A minibinder against a YkgJ family cysteine cluster protein

The most distinctive residue of this site is a phenylalanine that shares a helix with two other aromatics, beside a sheet with a run of glutamates. The target is a YkgJ family cysteine cluster protein from Saccharicrinis aurantiacus, or possibly one domain of it, and the binder is a helical protein of 77 residues. All structures and binding outcomes here were predicted, and none was tested experimentally.

Target sequence: MSESMRICLSCGICCDGTLIGFVQLHTEEIPAVRKIIEVEEEGQQGIFLQPCKQFSCNGCKVYAERPIECGKYECGLLKSAAKKELTFEDAVDVVAAVKQKTALITEHIASLDIKLHSKSFYFQMFELKKLFRKNKSNIALSPSQEKLLAEVEELDEMLVKYYDVSFK

Starting binder: NPPFPEFAGLNSEAQRKAMKRFLLELLERGKREGRFTESQARFIERILREMAHFLFSEEEEDEEEEVRREFREILNQ

Backbone model:
């Protein structure tokens, strides 16, 4: 198993809705993908939403037969590892830190009884920021709410640095 | 080996444009046909519920409301 494959299978954050909220499909693969994932089609394009149902705690269940865009995608972490800018162990540490931060943010949202509509963490971050922006114009944010926004900003900085992804 | 232009990398602006374009194309088809399939209606409802904050900026709130109004009109036909 290649080092990139090991990183990717242990990471999963591009499949679980953390970094991306949906995947676009090429026309030719739609019939095959529709057999394993719910696909919405319009014109010559198909889309499926994340979190992906074929992702599990052991990684992608269809890794060898991934949709074209899933197979072509190389996130910033994989790029850095390929350039030897990060060791395998550094990449594993980054994955763990990102997952810890997303879990802490999720727990904090729940503790404040904030109701978000998206199933995707990526889209939840946009929803959360808009909710607090609206509230700030009416009422000052509590210390807990300010801490939550700071946690989201810290995660954003990590994602920009290591994955070339941003919530902004 | 970049995919479609809207799909190159994890650029949030490209993702926003791609999904917004897809949504508007579905809406335009519904306007032409006077209805949505059950699958199309569920997908549009999910997008508007879960992703509107991503798809429409504060400056685009009028556009968002127009999309929601057009969707409701087609569903009620």
């Amino acid at each position: 198993m290649s080092e990139s494959m090991r990183i990717c299978l242990s990471c999963g954050i591009c499949c679980d809705g953390t970094l991306i909220g949906f995947v676009q499909l090429h026309t030719e693969e739609i019939p095959a993908v529709r057999k394993i994932i719910e696909v919405e089609e319009e014109g010559q394009q198909g889309i499926f939403l994340q979190p992906c149902k074929q992702f599990s705690c052991n990684g992608c269940k269809v890794y060898a037969e991934r949709p074209i865009e899933c197979g072509k995608y190389e996130c910033g972490l994989l790029k850095s590892a390929a350039k030897k800018e990060l060791t395998f162990e550094d990449a594993v540490d980054v994955v763990a830190a990102v997952k810890q931060k997303t879990a802490l943010i999720t727990e904090h949202i729940a503790s404040l009884d904030i109701k978000l509509h998206s199933k995707s963490f990526y889209f939840q971050m946009f929803e959360l920021k808009k909710l607090f922006r609206k509230n700030k114009s009416n009422i000052a944010l509590s210390p807990s709410q300010e801490k939550l926004l700071a946690e989201v900003e810290e995660l954003d900085e990590m994602l920009v640095k290591y994955y070339d992804v941003s919530f902004k | 080996n970049p995919p479609f232009p809207e799909f190159a990398g994890l650029n949030s602006e490209a993702q926003r444009k791609a999904m917004k374009r897809f949504l508007l194309e579905l809406l335009e088809r519904g306007k032409r046909e006077g209805r949505f399939t059950e699958s199309q209606a569920r997908f549009i409802e999910r997008i508007l519920r879960e992703m509107a904050h991503f798809l429409f900026s504060e400056e685009e709130e009028d556009e968002e409301e127009e999309v929601r109004r057009e969707f409701r009109e087609i569903l009620n036909q």

That phenylalanine is the target's Phe123. In the starting model, the binder's second helix brought Met51 and Phe54 against it, its first helix crossed the target's sheet, and its N-terminal loop reached the target's Ile20, His26 and Tyr73. Each trial mutated the best design so far, called the parent sequence, and was compared with it.

1. The L10I/E25N variant was predicted to keep its affinity. In the N-terminal loop, Ile10 retained the target's Ile20 and Val165 but lost Leu19 and Tyr73, while Asn25 in the first helix settled against the target's Glu42, which Glu25 had only grazed. These changes may have been minor or may have cancelled, and the parent sequence stayed.

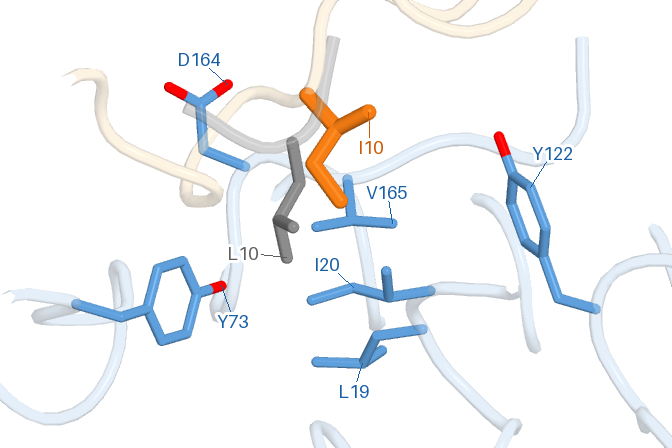
L10I near the target's Leu19, Ile20, Tyr73 and Val165, with the old side chain in gray, the new one in orange and target residues in blue. These views use one predicted model apiece and draw its polar contacts as dashes; the description keeps to bonds found in a majority of the models.

2. For this binder, E6F/E50Q greatly helped predicted binding. Glu50, in the second helix, had simply rested against the target's Ser118. As the pose shifted, Gln50 lay along the target's Leu49, Ser118 and Lys119 and hydrogen-bonded to the backbone of His117 and Lys119, as an amide is well equipped to do. Phe6 brushed the target's Gln24, where Glu6 had held nothing, and the binder's Ser39 and Phe43 engaged the target's Glu42. Neither mutation could be credited alone, and both entered the parent sequence.

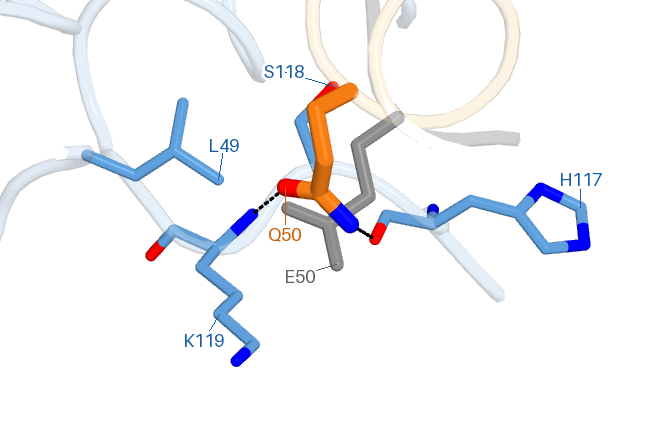
E50Q with the target's Leu49, His117, Ser118 and Lys119.

3. As a result of F4R/E64W, much of the predicted affinity was lost. Phe4 had lain against the target's His26, and Glu64, in the third helix, had formed a salt bridge with the target's Lys130. Neither replacement found a steady partner, and the binder shifted, giving up the hold of Ser39 and Phe43 on the target's Glu42. Either the lost ring contact or the lost charge pair could have been responsible.

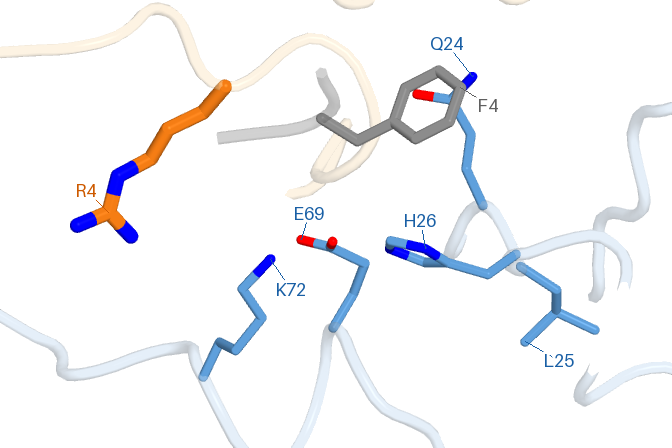
F4R with the target's Gln24, Leu25, His26, Glu69 and Lys72.

4. Modelled binding of the P2S/F43N variant showed a large loss relative to the parent sequence. Position 2 made no steady contact before or after. Phe43, in the second helix, had covered the target's Glu40, Glu41 and Glu42, whereas Asn43 only hydrogen-bonded to the backbone of Glu41. New salt bridges from the binder's Arg29 and Arg46 did not compensate, suggesting that this acidic strand is better covered by a broad ring.

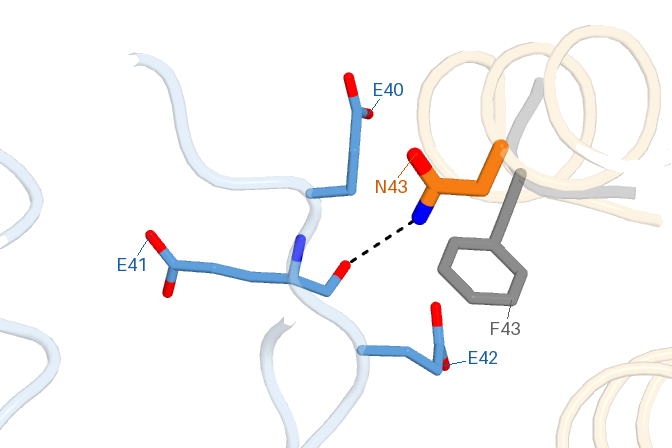
F43N with the target's Glu40, Glu41 and Glu42.

5. Our calculations indicated that F7L/A8I was neutral toward complex formation. Phe7 had reached the target's Ile20, Val23, Glu69 and Tyr73. The smaller Leu7 met Gln24 instead, and Ile8 skimmed Glu69 and Lys72, where alanine had been free. The binder's loop seemed able to trade partners cheaply, and neither mutation was kept.

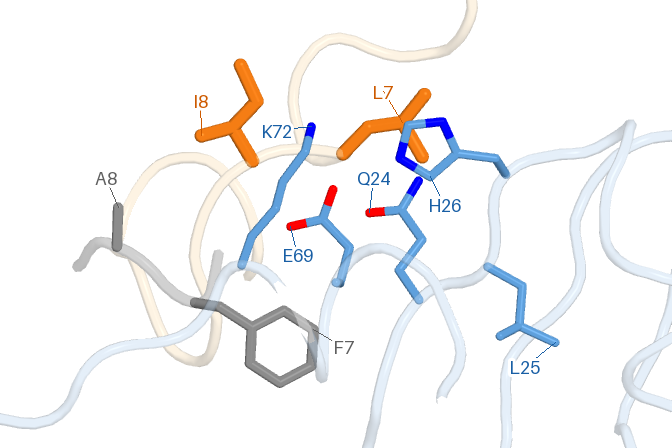
F7L/A8I, with the old binder laid onto the new pose, near the target's Gln24, His26, Glu69 and Lys72.

6. The R29E/Q50E variant was expected to keep its affinity. Position 29, in the first helix, had no steady partner with either charge. The restored Glu50 lost the hydrogen bond to the target's His117 but kept those to Ser118 and Lys119. The amide therefore seemed dispensable here, a caution against attributing the gain in trial 2 to it alone. The parent sequence retained Gln50.

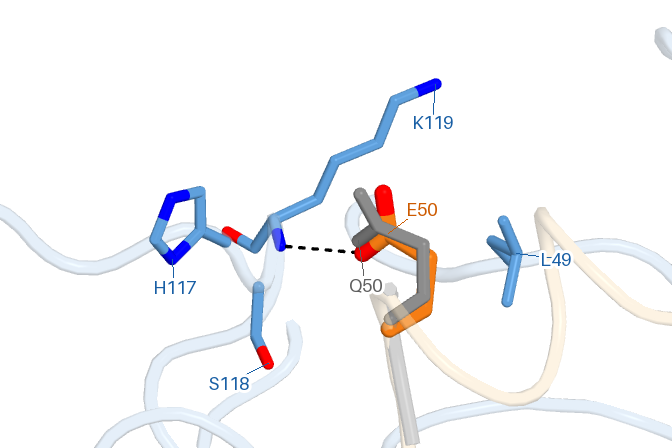
Q50E with the target's Leu49, His117, Ser118 and Lys119.

7. For this binder, L10W/H53N was binding-neutral in the models. Trp10 kept the target's Tyr73 but lost Ile20, so its bulk bought no new partner. In the second helix, Asn53 stayed against the target's Phe126 and Glu127 and hydrogen-bonded to Lys130, which histidine had simply leaned on. An amide plausibly suits this polar edge of the aromatic patch, but the pair was not adopted.

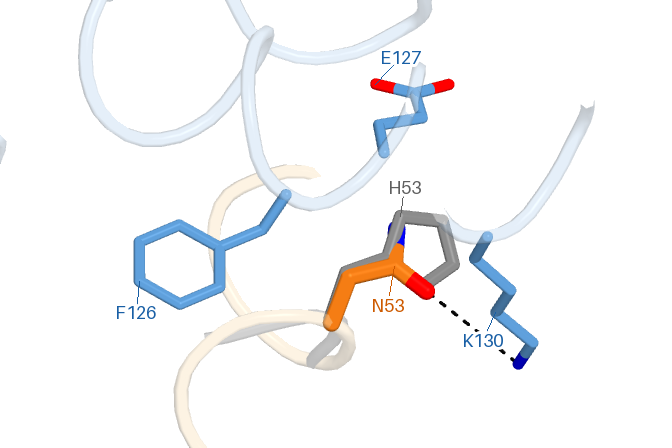
H53N with the target's Phe126, Glu127 and Lys130.

8. With F4Y/E61K, predicted affinity fell sharply. Tyr4 did not maintain the contact of Phe4 with the target's His26. Glu61, in the third helix, had lain against the target's Lys130 and formed a salt bridge with Arg133; Lys61 engaged neither, and the pose moved. A positive charge is a poor match for that basic pair, although the loop mutation may have contributed.

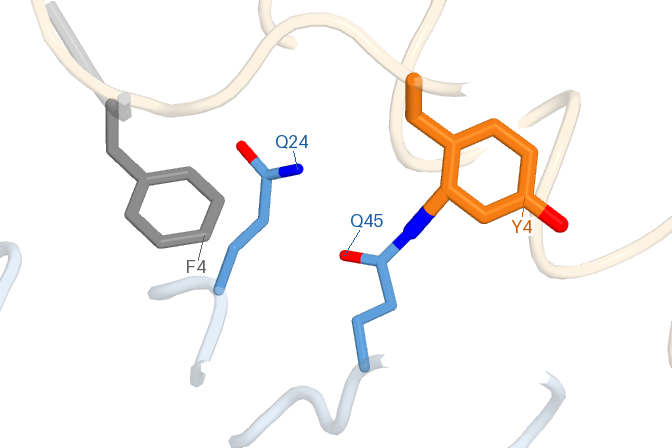
F4Y, with the old binder laid onto the new pose, near the target's Gln24 and Gln45.

9. For the L10I/E61A variant, the computed result was a large loss of binding against the parent sequence. Ile10 exchanged the target's Ile20 and Tyr73 for Val165, and Ala61 lost Lys130 and Arg133. The binder shifted, and its Phe43 left the target's Glu41 and Glu42. Since L10I had been tolerated in trial 1, albeit in another background, the missing carboxylate was the likelier cause.

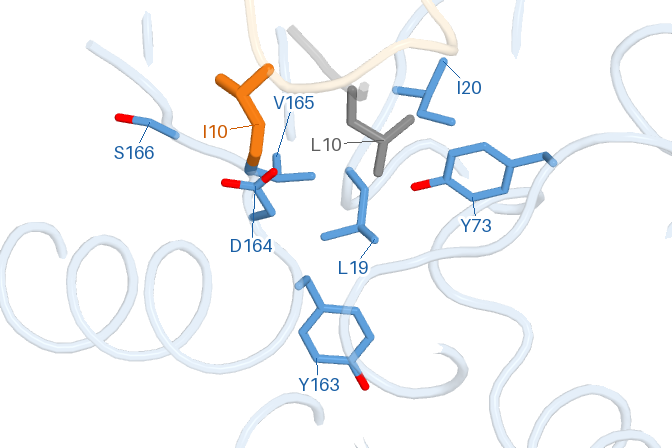
L10I near the target's Leu19, Ile20, Tyr73 and Val165.

10. Our calculations indicated that A8K/E61Q strongly disfavored complex formation. Lys8, replacing an unengaged alanine, came just within reach of the target's Lys79. Gln61 only grazed the target's Lys130 and lost the bridge to Arg133, and the pose moved much as in trial 9. Glutamine has nearly the shape of glutamate, so these trials together pointed to a need for negative charge at 61, though none changed it alone.

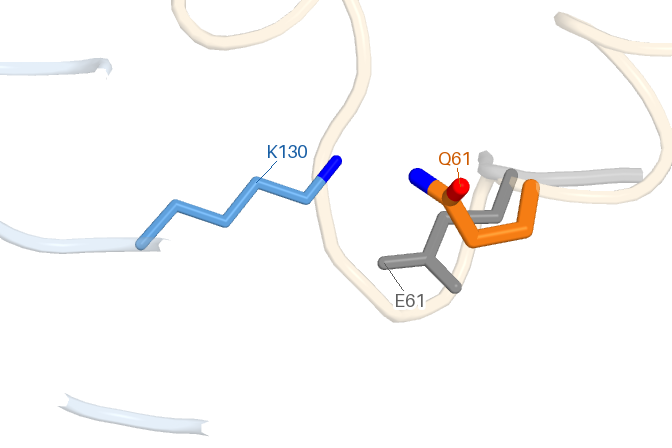
E61Q, with the old binder laid onto the new pose, beside the target's Lys130.

11. The F43S/M51D variant lost predicted affinity. Ser43 hydrogen-bonded to the target's Glu40 but no longer covered Glu41 and Glu42. Met51 had spanned the target's Phe22 and Phe123, whereas Asp51 reached only Phe123, and the pose shifted. Both mutations put a short polar group in place of a large nonpolar one, and either could have accounted for the loss.

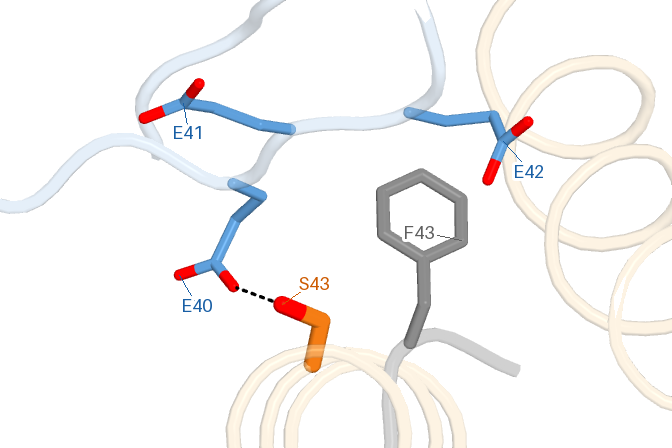
F43S with the target's Glu40, Glu41 and Glu42.

12. For this binder, F4L/E64Y severely hindered modelled binding. Leu4 lost the target's His26 and Tyr64 lost the salt bridge to Lys130. As in trial 3, the binder's Phe6 moved onto His26, while its Ser39 and Phe43 released the target's Glu42. An aromatic at 64 cannot supply the charge pair, but the two positions had again changed together.

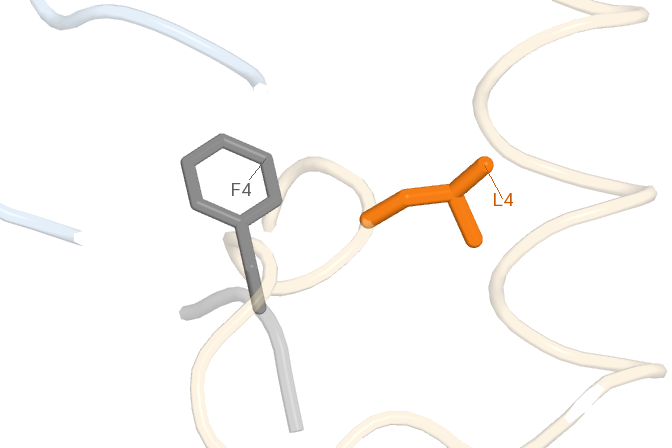
F4L, with the old binder laid onto the new pose and no target residue close enough to be drawn.

13. As a result of F7K/R46Y, predicted affinity was neither gained nor lost. Lys7 abandoned all the contacts of Phe7, while the binder's Phe6 and Leu10 took over the target's Glu69 in a shifted pose. In the second helix, Tyr46 lay against the target's Glu40 and Leu49 as arginine had. It lost the salt bridge to Glu40 but also removed a positive charge near Lys119, perhaps an even trade. Neither mutation was kept.

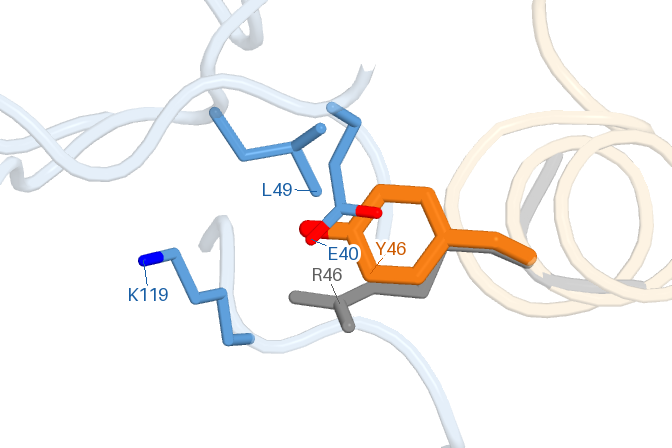
R46Y with the target's Glu40, Leu49 and Lys119.

14. Computed binding of the P3R/F54Y variant showed a gain over the parent sequence. Position 3 had no steady contact as either residue. Tyr54, in the second helix, kept the target's Tyr122, Phe123 and Phe126 and added Phe22. The pose adjusted, bringing the binder's Phe7 onto the target's Leu25 and His26. A fuller fit in the aromatic patch was the simplest explanation, though Arg3 may have influenced the loop. Both mutations were carried forward.

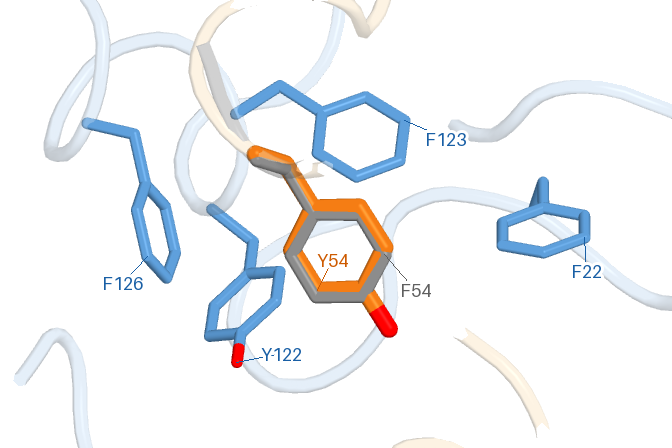
F54Y among the target's Phe22, Tyr122, Phe123 and Phe126.

15. Our calculations indicated that F6A/F22H left complex formation about as favorable as before. Ala6 gave up the target's Gln24, which the binder's Phe4 picked up. In the first helix, His22 only skimmed the target's Glu42 and Gln45, where phenylalanine had sat firmly. Neither phenylalanine seemed essential in this background, but the parent sequence kept both.

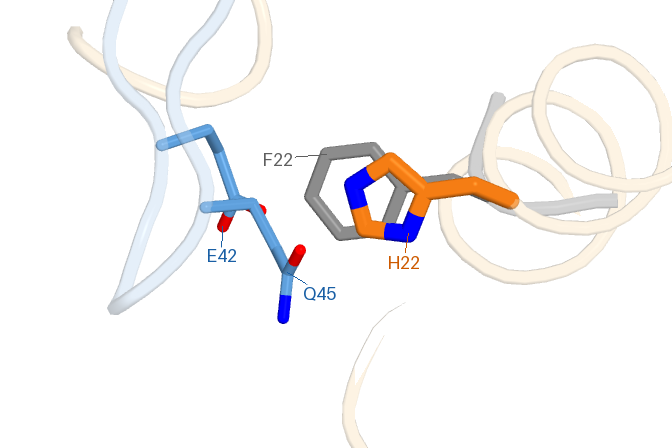
F22H with the target's Glu42 and Gln45.

16. The Q15T/R46Y variant kept its predicted affinity. In the first helix, the shorter Thr15 held the target's Phe22 but lost Gln24. Tyr46 again preserved contact with the target's Glu40 and Leu49 without the salt bridge, suggesting that covering this spot mattered more than charge. The parent sequence was unchanged.

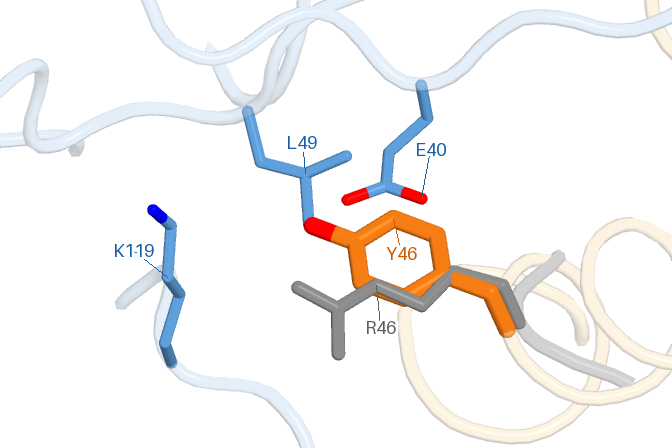
R46Y beside the target's Glu40, Leu49 and Lys119.

17. For this binder, F22N/I47L made little difference to predicted binding. Asn22 replaced ring contacts with the target's Glu42 and Gln45 by a hydrogen bond to Gln45, and the pose shifted. The binder's residue 47, in the second helix, only grazed the target's Ile47 as either isomer. Position 22 again accepted a polar group, in keeping with its polar neighbors, but the pair was not adopted.

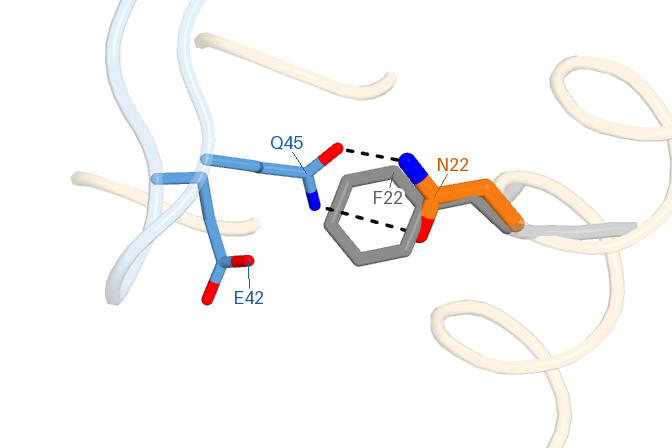
F22N with the target's Glu42 and Gln45.

18. With F4Y/H53N, modelled affinity was neither gained nor lost. In this parent sequence Phe4 only brushed the target's Gln45, and Tyr4 did the same. Asn53 again hydrogen-bonded to the target's Lys130 while keeping Phe126 and Glu127. Tolerance of Tyr4 pointed toward E61K as the cause of the loss in trial 8, although the loop now sat differently. Neither mutation was kept.

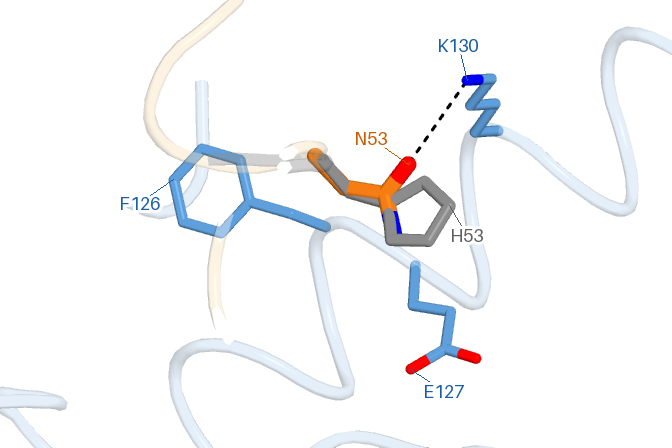
H53N beside the target's Phe126, Glu127 and Lys130.

The best design came from trial 14 and carried P3R/E6F/E50Q/F54Y. It was predicted to bind far better than the starting binder, with a confidently modelled interface.

Final binder: NPRFPFFAGLNSEAQRKAMKRFLLELLERGKREGRFTESQARFIERILRQMAHYLFSEEEEDEEEEVRREFREILNQ

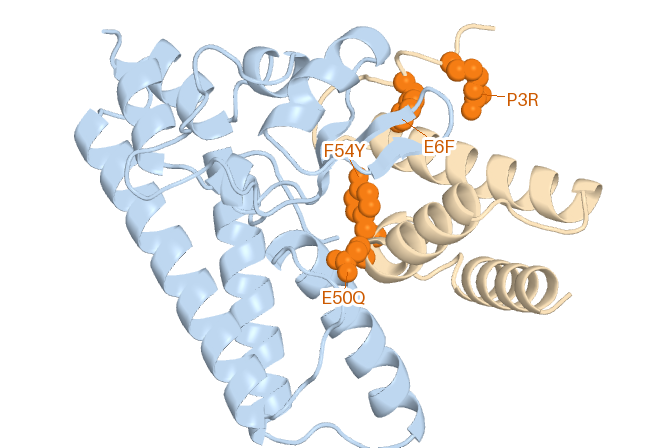
The final complex, with the target in pale blue, the binder in pale orange and the side chains that differ from the start as orange spheres.

The predictions favor a binder that fills the target's aromatic patch of Phe22, Tyr122, Phe123 and Phe126, with tyrosine at binder position 54 and a nonpolar methionine at 51. They also favor a broad ring at 43 over the target's Glu40 to Glu42, glutamine or glutamate at 50 along its His117 to Lys119 loop, and glutamates at 61 and 64 facing its Lys130 and Arg133. Binder position 46 accepted arginine or tyrosine, 53 accepted histidine or asparagine, and 22 and much of the N-terminal loop were permissive. With the caveat that mutations always came in pairs, the models argue against small polar residues at 43, aspartate at 51, loss of the negative charge at 61 or 64, and replacing Phe4 while it lies against the target's His26.